Client: Which surface of the target does this nanobody cover? The target is a YciI family protein from Veillonella.

Target sequence: MYTISIKLDMNRIPKDAFDALREKHHIWYKTYFNAGKFLIFGTRPDDSGESLIIAQGTKEELEEAVQFDAYYADQLATYEIREYKVALFNEAIKNYID

Starting nanobody: QVQLQESGGGLVQAGGSLRLSCAASGNIYEILAMGWYRQAPGKERELVASIMLDGSTNYADSVKGRFTISRDNAKNTVYLQMNSLKPEDTAVYYCAAVVQDEGGSSSGRPSLHFYWGQGTQVTVSS

The two are predicted to dock like this:
């Protein structure tokens, strides 16, 4: 089990492409979520451009997956992939889908 | 158990055009994404264009406005139309795909695999 931490570099994101890139980013993580690779996607409640993914698979598979994010090709974001062992899970998390 | 076969590479003069094709075959339930990478001599392999299952496209800045990626889902084929080619576009071009195979996972885990083609040479002369 892995976390993927995504941090946008807001200074590198073209203002005239901001909404288009965000929409492509949404399509990217929904595609992997619908396929069952990404289990949770969330963003910080501020406008920092930070997001977190909880994903299954290998680190290599997730390193391949992030390359298809709209922010990857021109280094518009950084991606940190860290392994976690799930010890406990509580289904109450579904009450926080906003 | 998936094969990617590129075609359409070759030698072309600067300002010219080429169209690359990549056909995927084998045990395919769904292709989540396809893309084109390139590797020039002495450089790292880079993603130049990609297309998602829903048709959303992404391009590296170095090719925006000159290259167009498209996809025929019925044929499991991706295309790269390369216009206004420059000598710096000279590279081996590799097709890549993220594929869900038909078996799926009996445990609820996805069966997603990343595949590469063997590459096709594109050479742009000045």

Consultant: A mostly helical face and its neighboring loops. Target Phe68 meets binder Ala33, Ser50, Val98 and Phe114, while CDR2 lies along target Lys24, Ile27, Trp28 and Thr31. All structures and binding effects here are computed, not measured. Each step is compared with the parent sequence, the best design so far.

Client: What do S56A in CDR2 and Q100R in CDR3 do?

Consultant: Predicted affinity decreases. Ala56 still touches target Ile27, and Arg100 makes a hydrogen bond to the backbone of target Ala35, where glutamine had no steady partner. These contacts don't explain the decline.

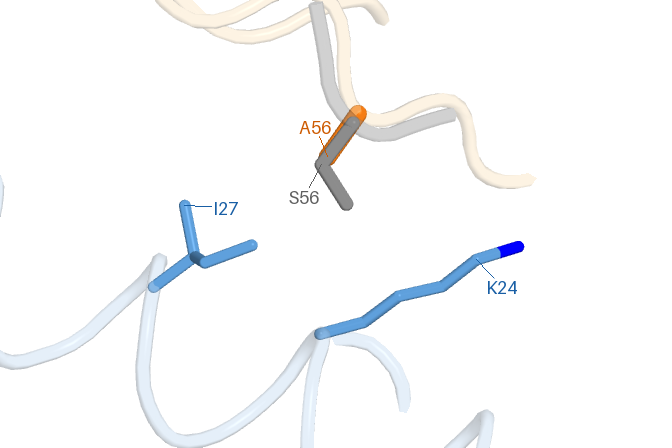
S56A near target Lys24 and Ile27, with the old side chain gray, the new orange and target residues blue. These views use one predicted model apiece and draw its polar contacts as dashes; the text goes by what most predictions agree on, which may be fewer bonds.

Client: And L32Q in CDR1?

Consultant: It comes out far behind in the prediction. Leu32 rests against target Thr31, whereas the variant has no reliable placement. That spot probably prefers a nonpolar side chain to an amide.

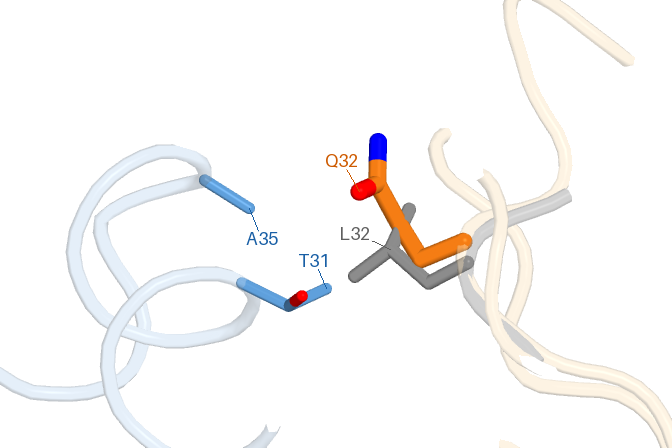
L32Q near target Thr31 and Ala35.

Client: What about S56T?

Consultant: Predicted affinity is higher, so Thr56 enters the parent sequence. It keeps serine's contact with target Ile27 and adds target Lys24. Its extra methyl group may fit against their hydrocarbon portions.

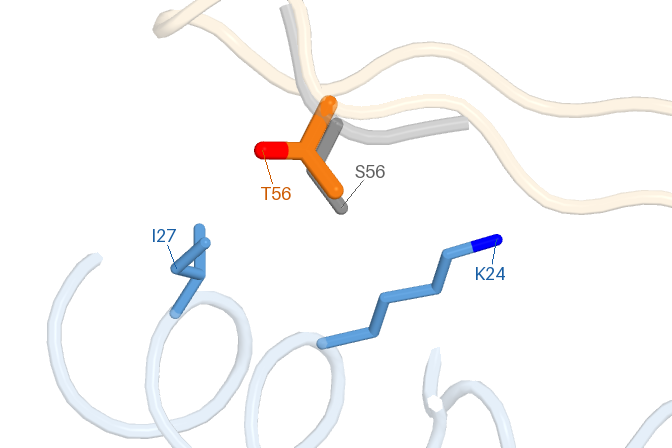
S56T beside target Lys24 and Ile27.

Client: How do A33R and G35D fare in CDR1?

Consultant: They rank far lower, with no dependable binding arrangement. Ala33 lies against target Phe68 and Gly35 grazes it, so larger, charged residues plausibly crowd the ring. Neither mutation can be singled out.

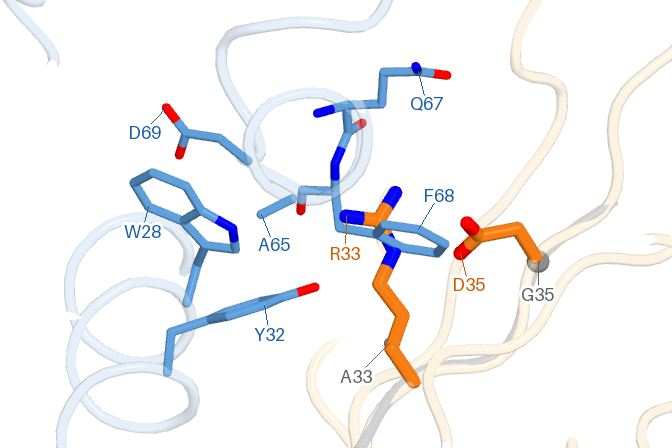
A33R and G35D laid onto the earlier pose, near target Trp28, Tyr32 and Phe68.

Client: And L112K in CDR3?

Consultant: It is expected to reduce affinity sharply. Leu112 touches target Tyr32 and Lys37, but the variant cannot be placed confidently. Repulsion between the two lysines is a possible cause.

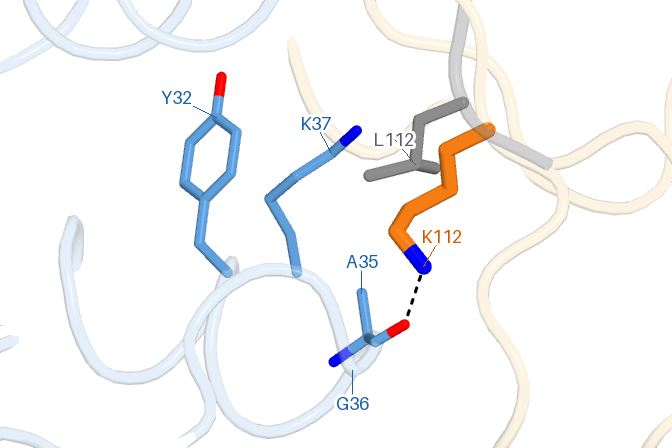
L112K among target Tyr32, Ala35, Gly36 and Lys37.

Client: What happens with T56W?

Consultant: Predicted affinity is far lower. Threonine's contacts with target Lys24 and Ile27 give way to an uncertain placement, suggesting that this site has room for a methyl group but not an indole.

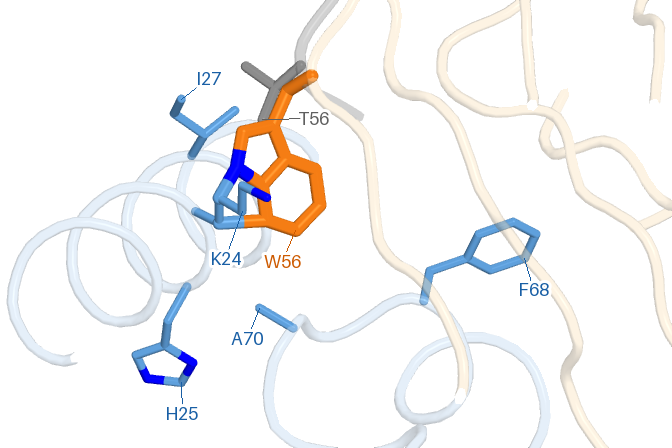
T56W near target Lys24, His25, Ile27, Phe68 and Ala70.

Client: And S50I in CDR2?

Consultant: That step ranks far lower. Both residues touch target Phe68, but binder Val98 loses target Tyr32 while framework Leu47 gains target Ala73. The branched side chain may wedge the surfaces out of alignment.

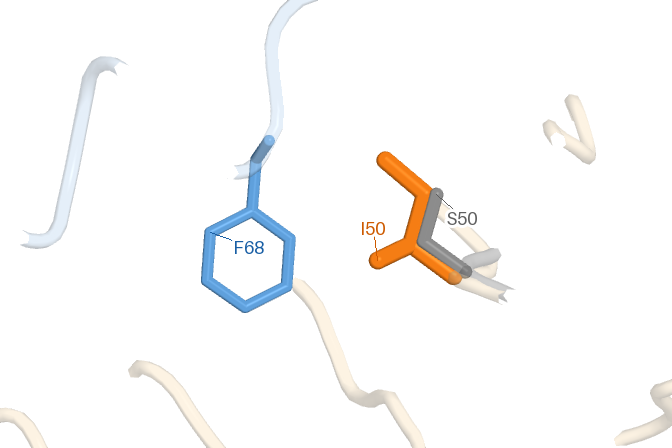
S50I beside target Phe68.

Client: What about L32P with T56S?

Consultant: Predicted affinity decreases greatly, and no convincing complex emerges. In the parent sequence, Leu32 covers target Thr31 and Ala35, and Thr56 meets target Lys24 and Ile27. Serine undoes the earlier gain, and proline may also distort CDR1.

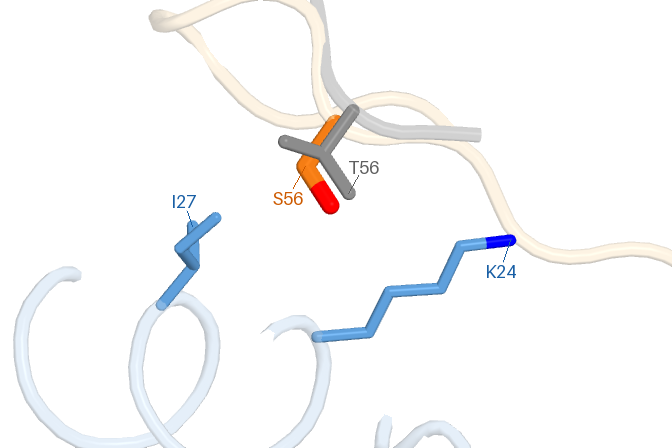
T56S near target Lys24 and Ile27.

Client: And A33F in CDR1 with N58F in CDR2?

Consultant: They come out behind in the prediction, and the nanobody sits differently. Position 33 leaves target Phe68 for Thr31, Asn34 and Ala35. Position 58 trades packing and a backbone hydrogen bond at target Ala70 for contact with Ala35. The original arrangement may lack room for the rings.

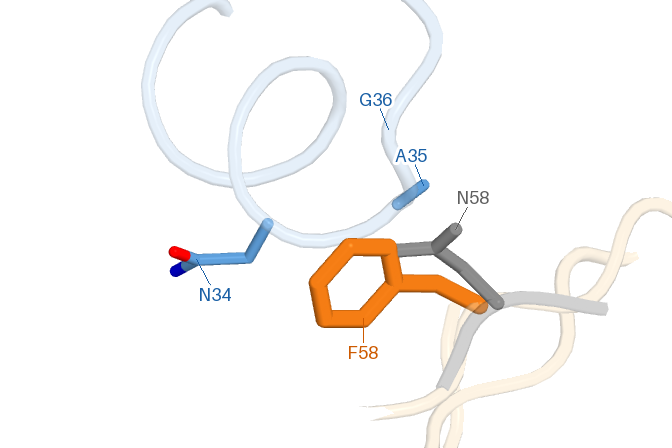
N58F near target Asn34, Ala35 and Gly36, with the old binder laid onto the new pose.

Client: What does N58K do alone?

Consultant: It ranks far lower, again with the nanobody repositioned. Lys58 bonds to the backbone of target Asn34 and touches Ala35. Both replacements abandon target Ala70, suggesting that asparagine's compact amide suits that loop.

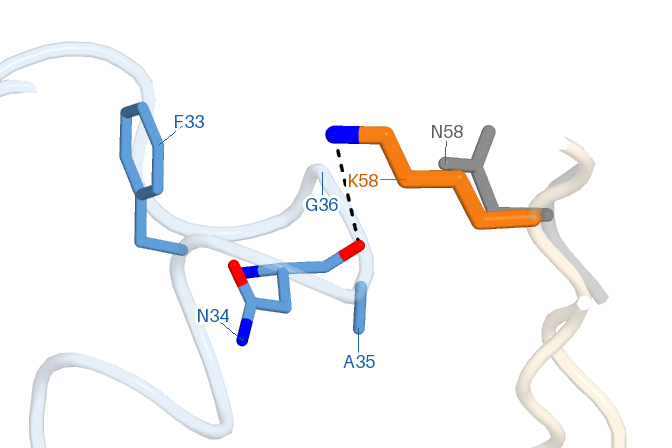
N58K near target Phe33 through Gly36, with the old binder laid onto the new pose.

Client: How about M34F in CDR1 with S105G in CDR3?

Consultant: Predicted affinity is essentially unchanged, so neither is kept. Position 34 only brushes target Phe68 either way, and position 105 has no steady partner. Binder Gly108 loses a backbone hydrogen bond to target Gln56, and Pro110 leaves target Lys37, without evident cost.

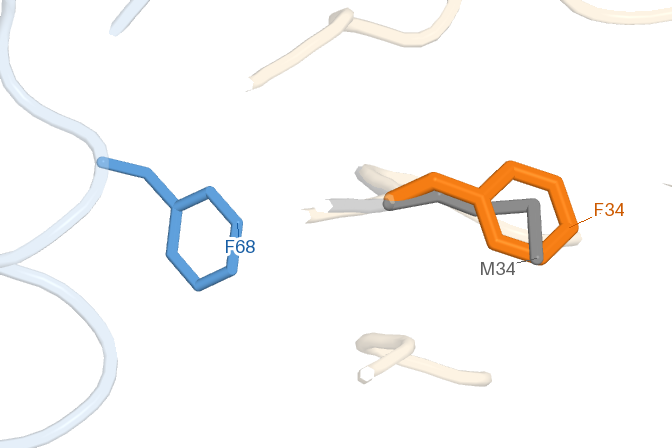
M34F beside target Phe68.

Client: And L112I with F114L in CDR3?

Consultant: The pair is expected to enhance affinity, and both join the parent sequence. Ile112 keeps target Lys37 but gives up Tyr32, while Leu114 retains target Glu64 and Phe68. Binder Leu47 now reaches target Phe68 and His113 forms a hydrogen bond with target Glu61, although Pro110 leaves target Lys37. The reshaped nonpolar pair may let the loop settle better, but the credit cannot be divided.

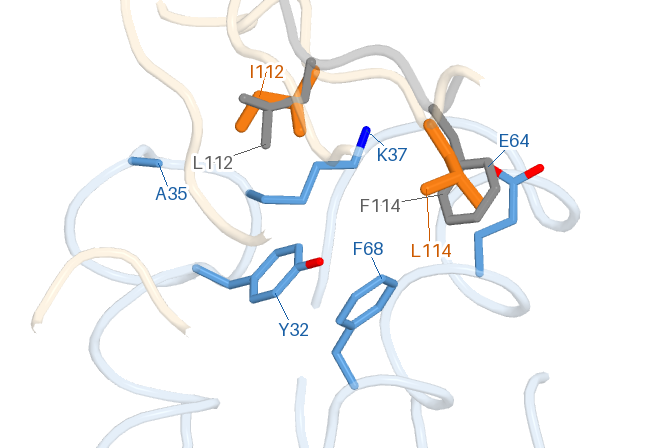
L112I and F114L among target Tyr32, Ala35, Lys37, Glu64 and Phe68.

Client: What about D54G in CDR2 with H113R in CDR3?

Consultant: Predicted affinity is lower. Gly54 loses aspartate's contact with target Ile27. Arg113 touches target Glu61 without histidine's hydrogen bond and forms a salt bridge with target Glu64. Binder Leu32 and Leu114 gain contacts, but Leu47 leaves target Phe68. The lost packing may outweigh the gains.

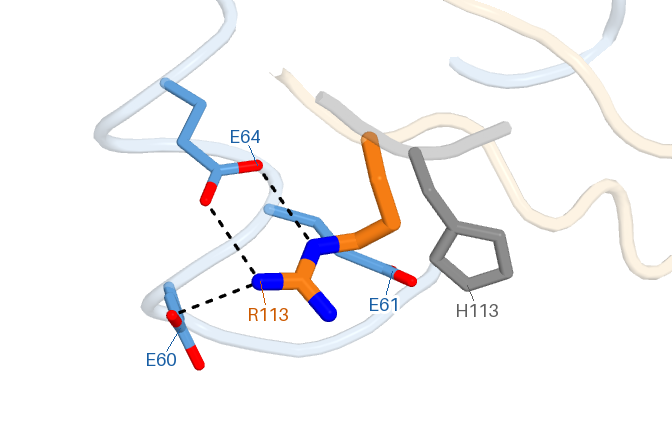
H113R near target Glu60, Glu61 and Glu64.

Client: And G35A in CDR1 with G108L in CDR3?

Consultant: This step ranks lower. Ala35 presses on target Phe68, which glycine only skimmed, and position 108 keeps its backbone bond to target Gln56. Binder Lys64 gains a salt bridge with target Asp74, but Leu47 loses target Phe68 and Met52 loses target Ile27. Added bulk may disturb neighboring packing.

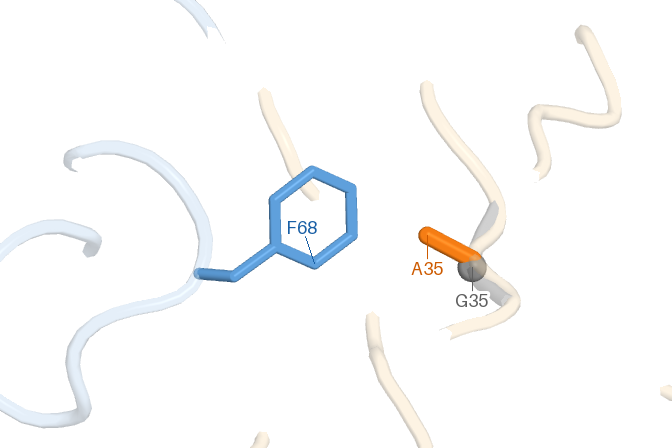
G35A beside target Phe68.

Client: How do D54P and N58G fare in CDR2?

Consultant: They come out far behind in the prediction, with no trustworthy placement. The side chains touching target Ile27 and Ala70 are both replaced, and proline and glycine could also alter the loop's shape.

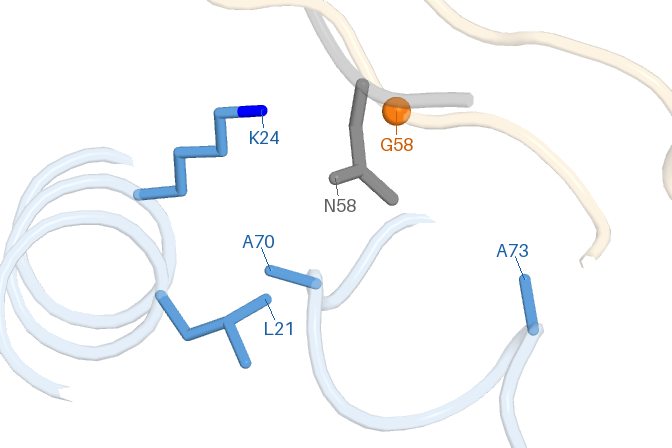
N58G near target Leu21, Lys24, Ala70 and Ala73.

Client: And S107G with H113R in CDR3?

Consultant: They rank about level with the parent sequence, which stays. Position 107 has no steady contact either way. Arg113 exchanges the hydrogen bond to target Glu61 for packing there and salt bridges with target Glu60 and Glu64. Such bridges may add little because water competes for the charges.

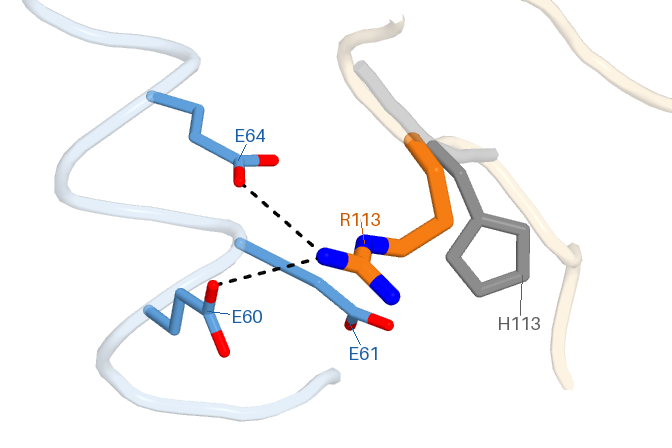
H113R beside target Glu60, Glu61 and Glu64.

Client: What does L114Y do?

Consultant: Predicted affinity decreases steeply. Tyr114 forms hydrogen bonds with target Tyr32 and the backbone of target Ala65, but leaves Phe68. Binder Leu32, Leu47 and His113 also lose contacts. Since phenylalanine was accommodated here, the hydroxyl probably redirects the ring.

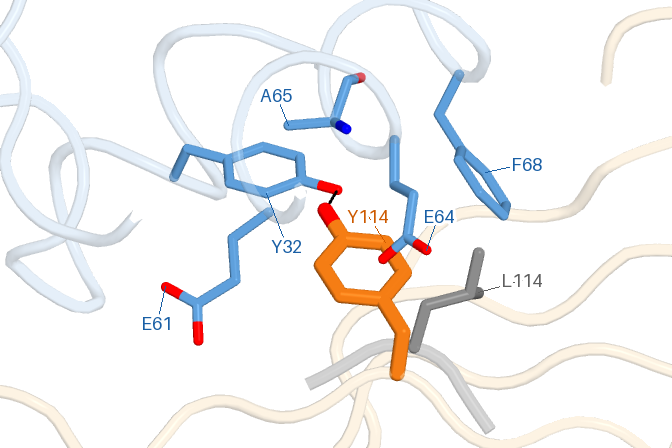
L114Y among target Tyr32, Glu61, Glu64, Ala65 and Phe68.

Client: And S50A in CDR2 with I112G in CDR3?

Consultant: They rank far lower, and the binding arrangement becomes uncertain. Ser50 loses its hydroxyl beside target Phe68, and Ile112 loses the side chain resting on target Lys37. Either loss could be responsible.

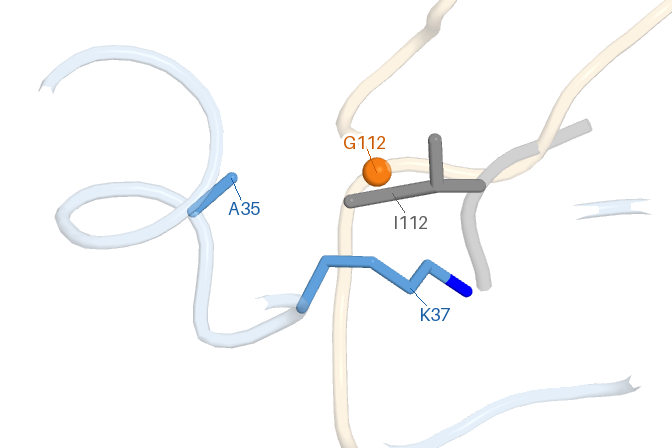
I112G near target Ala35 and Lys37.

Client: What about H113R by itself?

Consultant: Predicted affinity hardly moves, so histidine stays. Arg113 loses the hydrogen bond and only grazes target Glu61 and Glu64, making its earlier salt bridges doubtful. This neutral result points to D54G as the likelier cause of the decline when those two were paired.

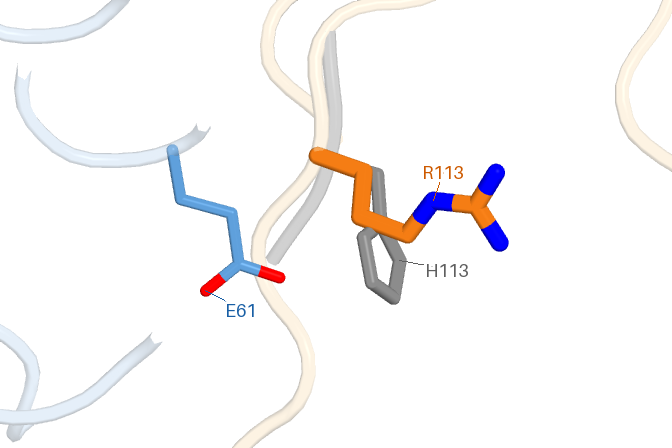
H113R beside target Glu61.

Client: Which design is best overall?

Consultant: The one carrying S56T, L112I and F114L. It comes out far ahead of the start in the prediction, with moderate confidence in its modelled interface.

Final nanobody: QVQLQESGGGLVQAGGSLRLSCAASGNIYEILAMGWYRQAPGKERELVASIMLDGTTNYADSVKGRFTISRDNAKNTVYLQMNSLKPEDTAVYYCAAVVQDEGGSSSGRPSIHLYWGQGTQVTVSS

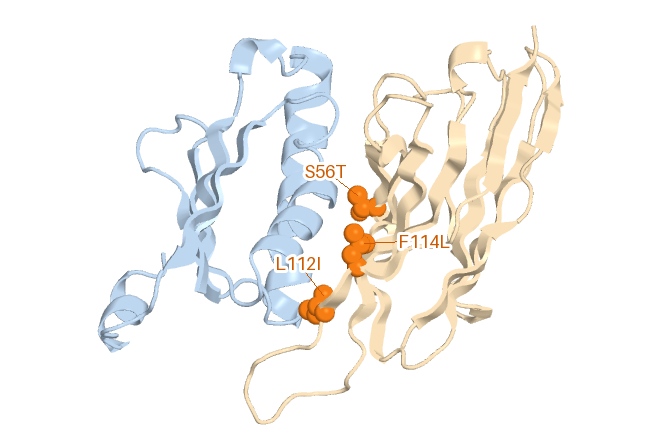
The final complex, with the target pale blue, the binder pale orange and side chains that differ from the start as orange spheres.

Client: So what does this target want from a binder?

Consultant: The predictions favor a close fit around target Phe68, with small binder residues at 33, 35 and 50 and nonpolar Leu47, Val98 and Leu114. Along the target helix from Lys24 to Ala35, they favor nonpolar Leu32 and compact Thr56, alongside Met52 and Asp54. Binder Asn58 suits target Ala70, and an aliphatic residue at 112 suits target Lys37. Hydrogen bonds from binder Tyr37 to target Gln67 and from the Thr57 backbone to target Lys24 persist, though no mutation tests them.

The predictions argue against bulk or charge beside target Phe68, glutamine at binder position 32, tryptophan at 56, lysine at 58 or 112, and tyrosine at 114. Above all, they discourage giving up close packing for a new hydrogen bond or salt bridge.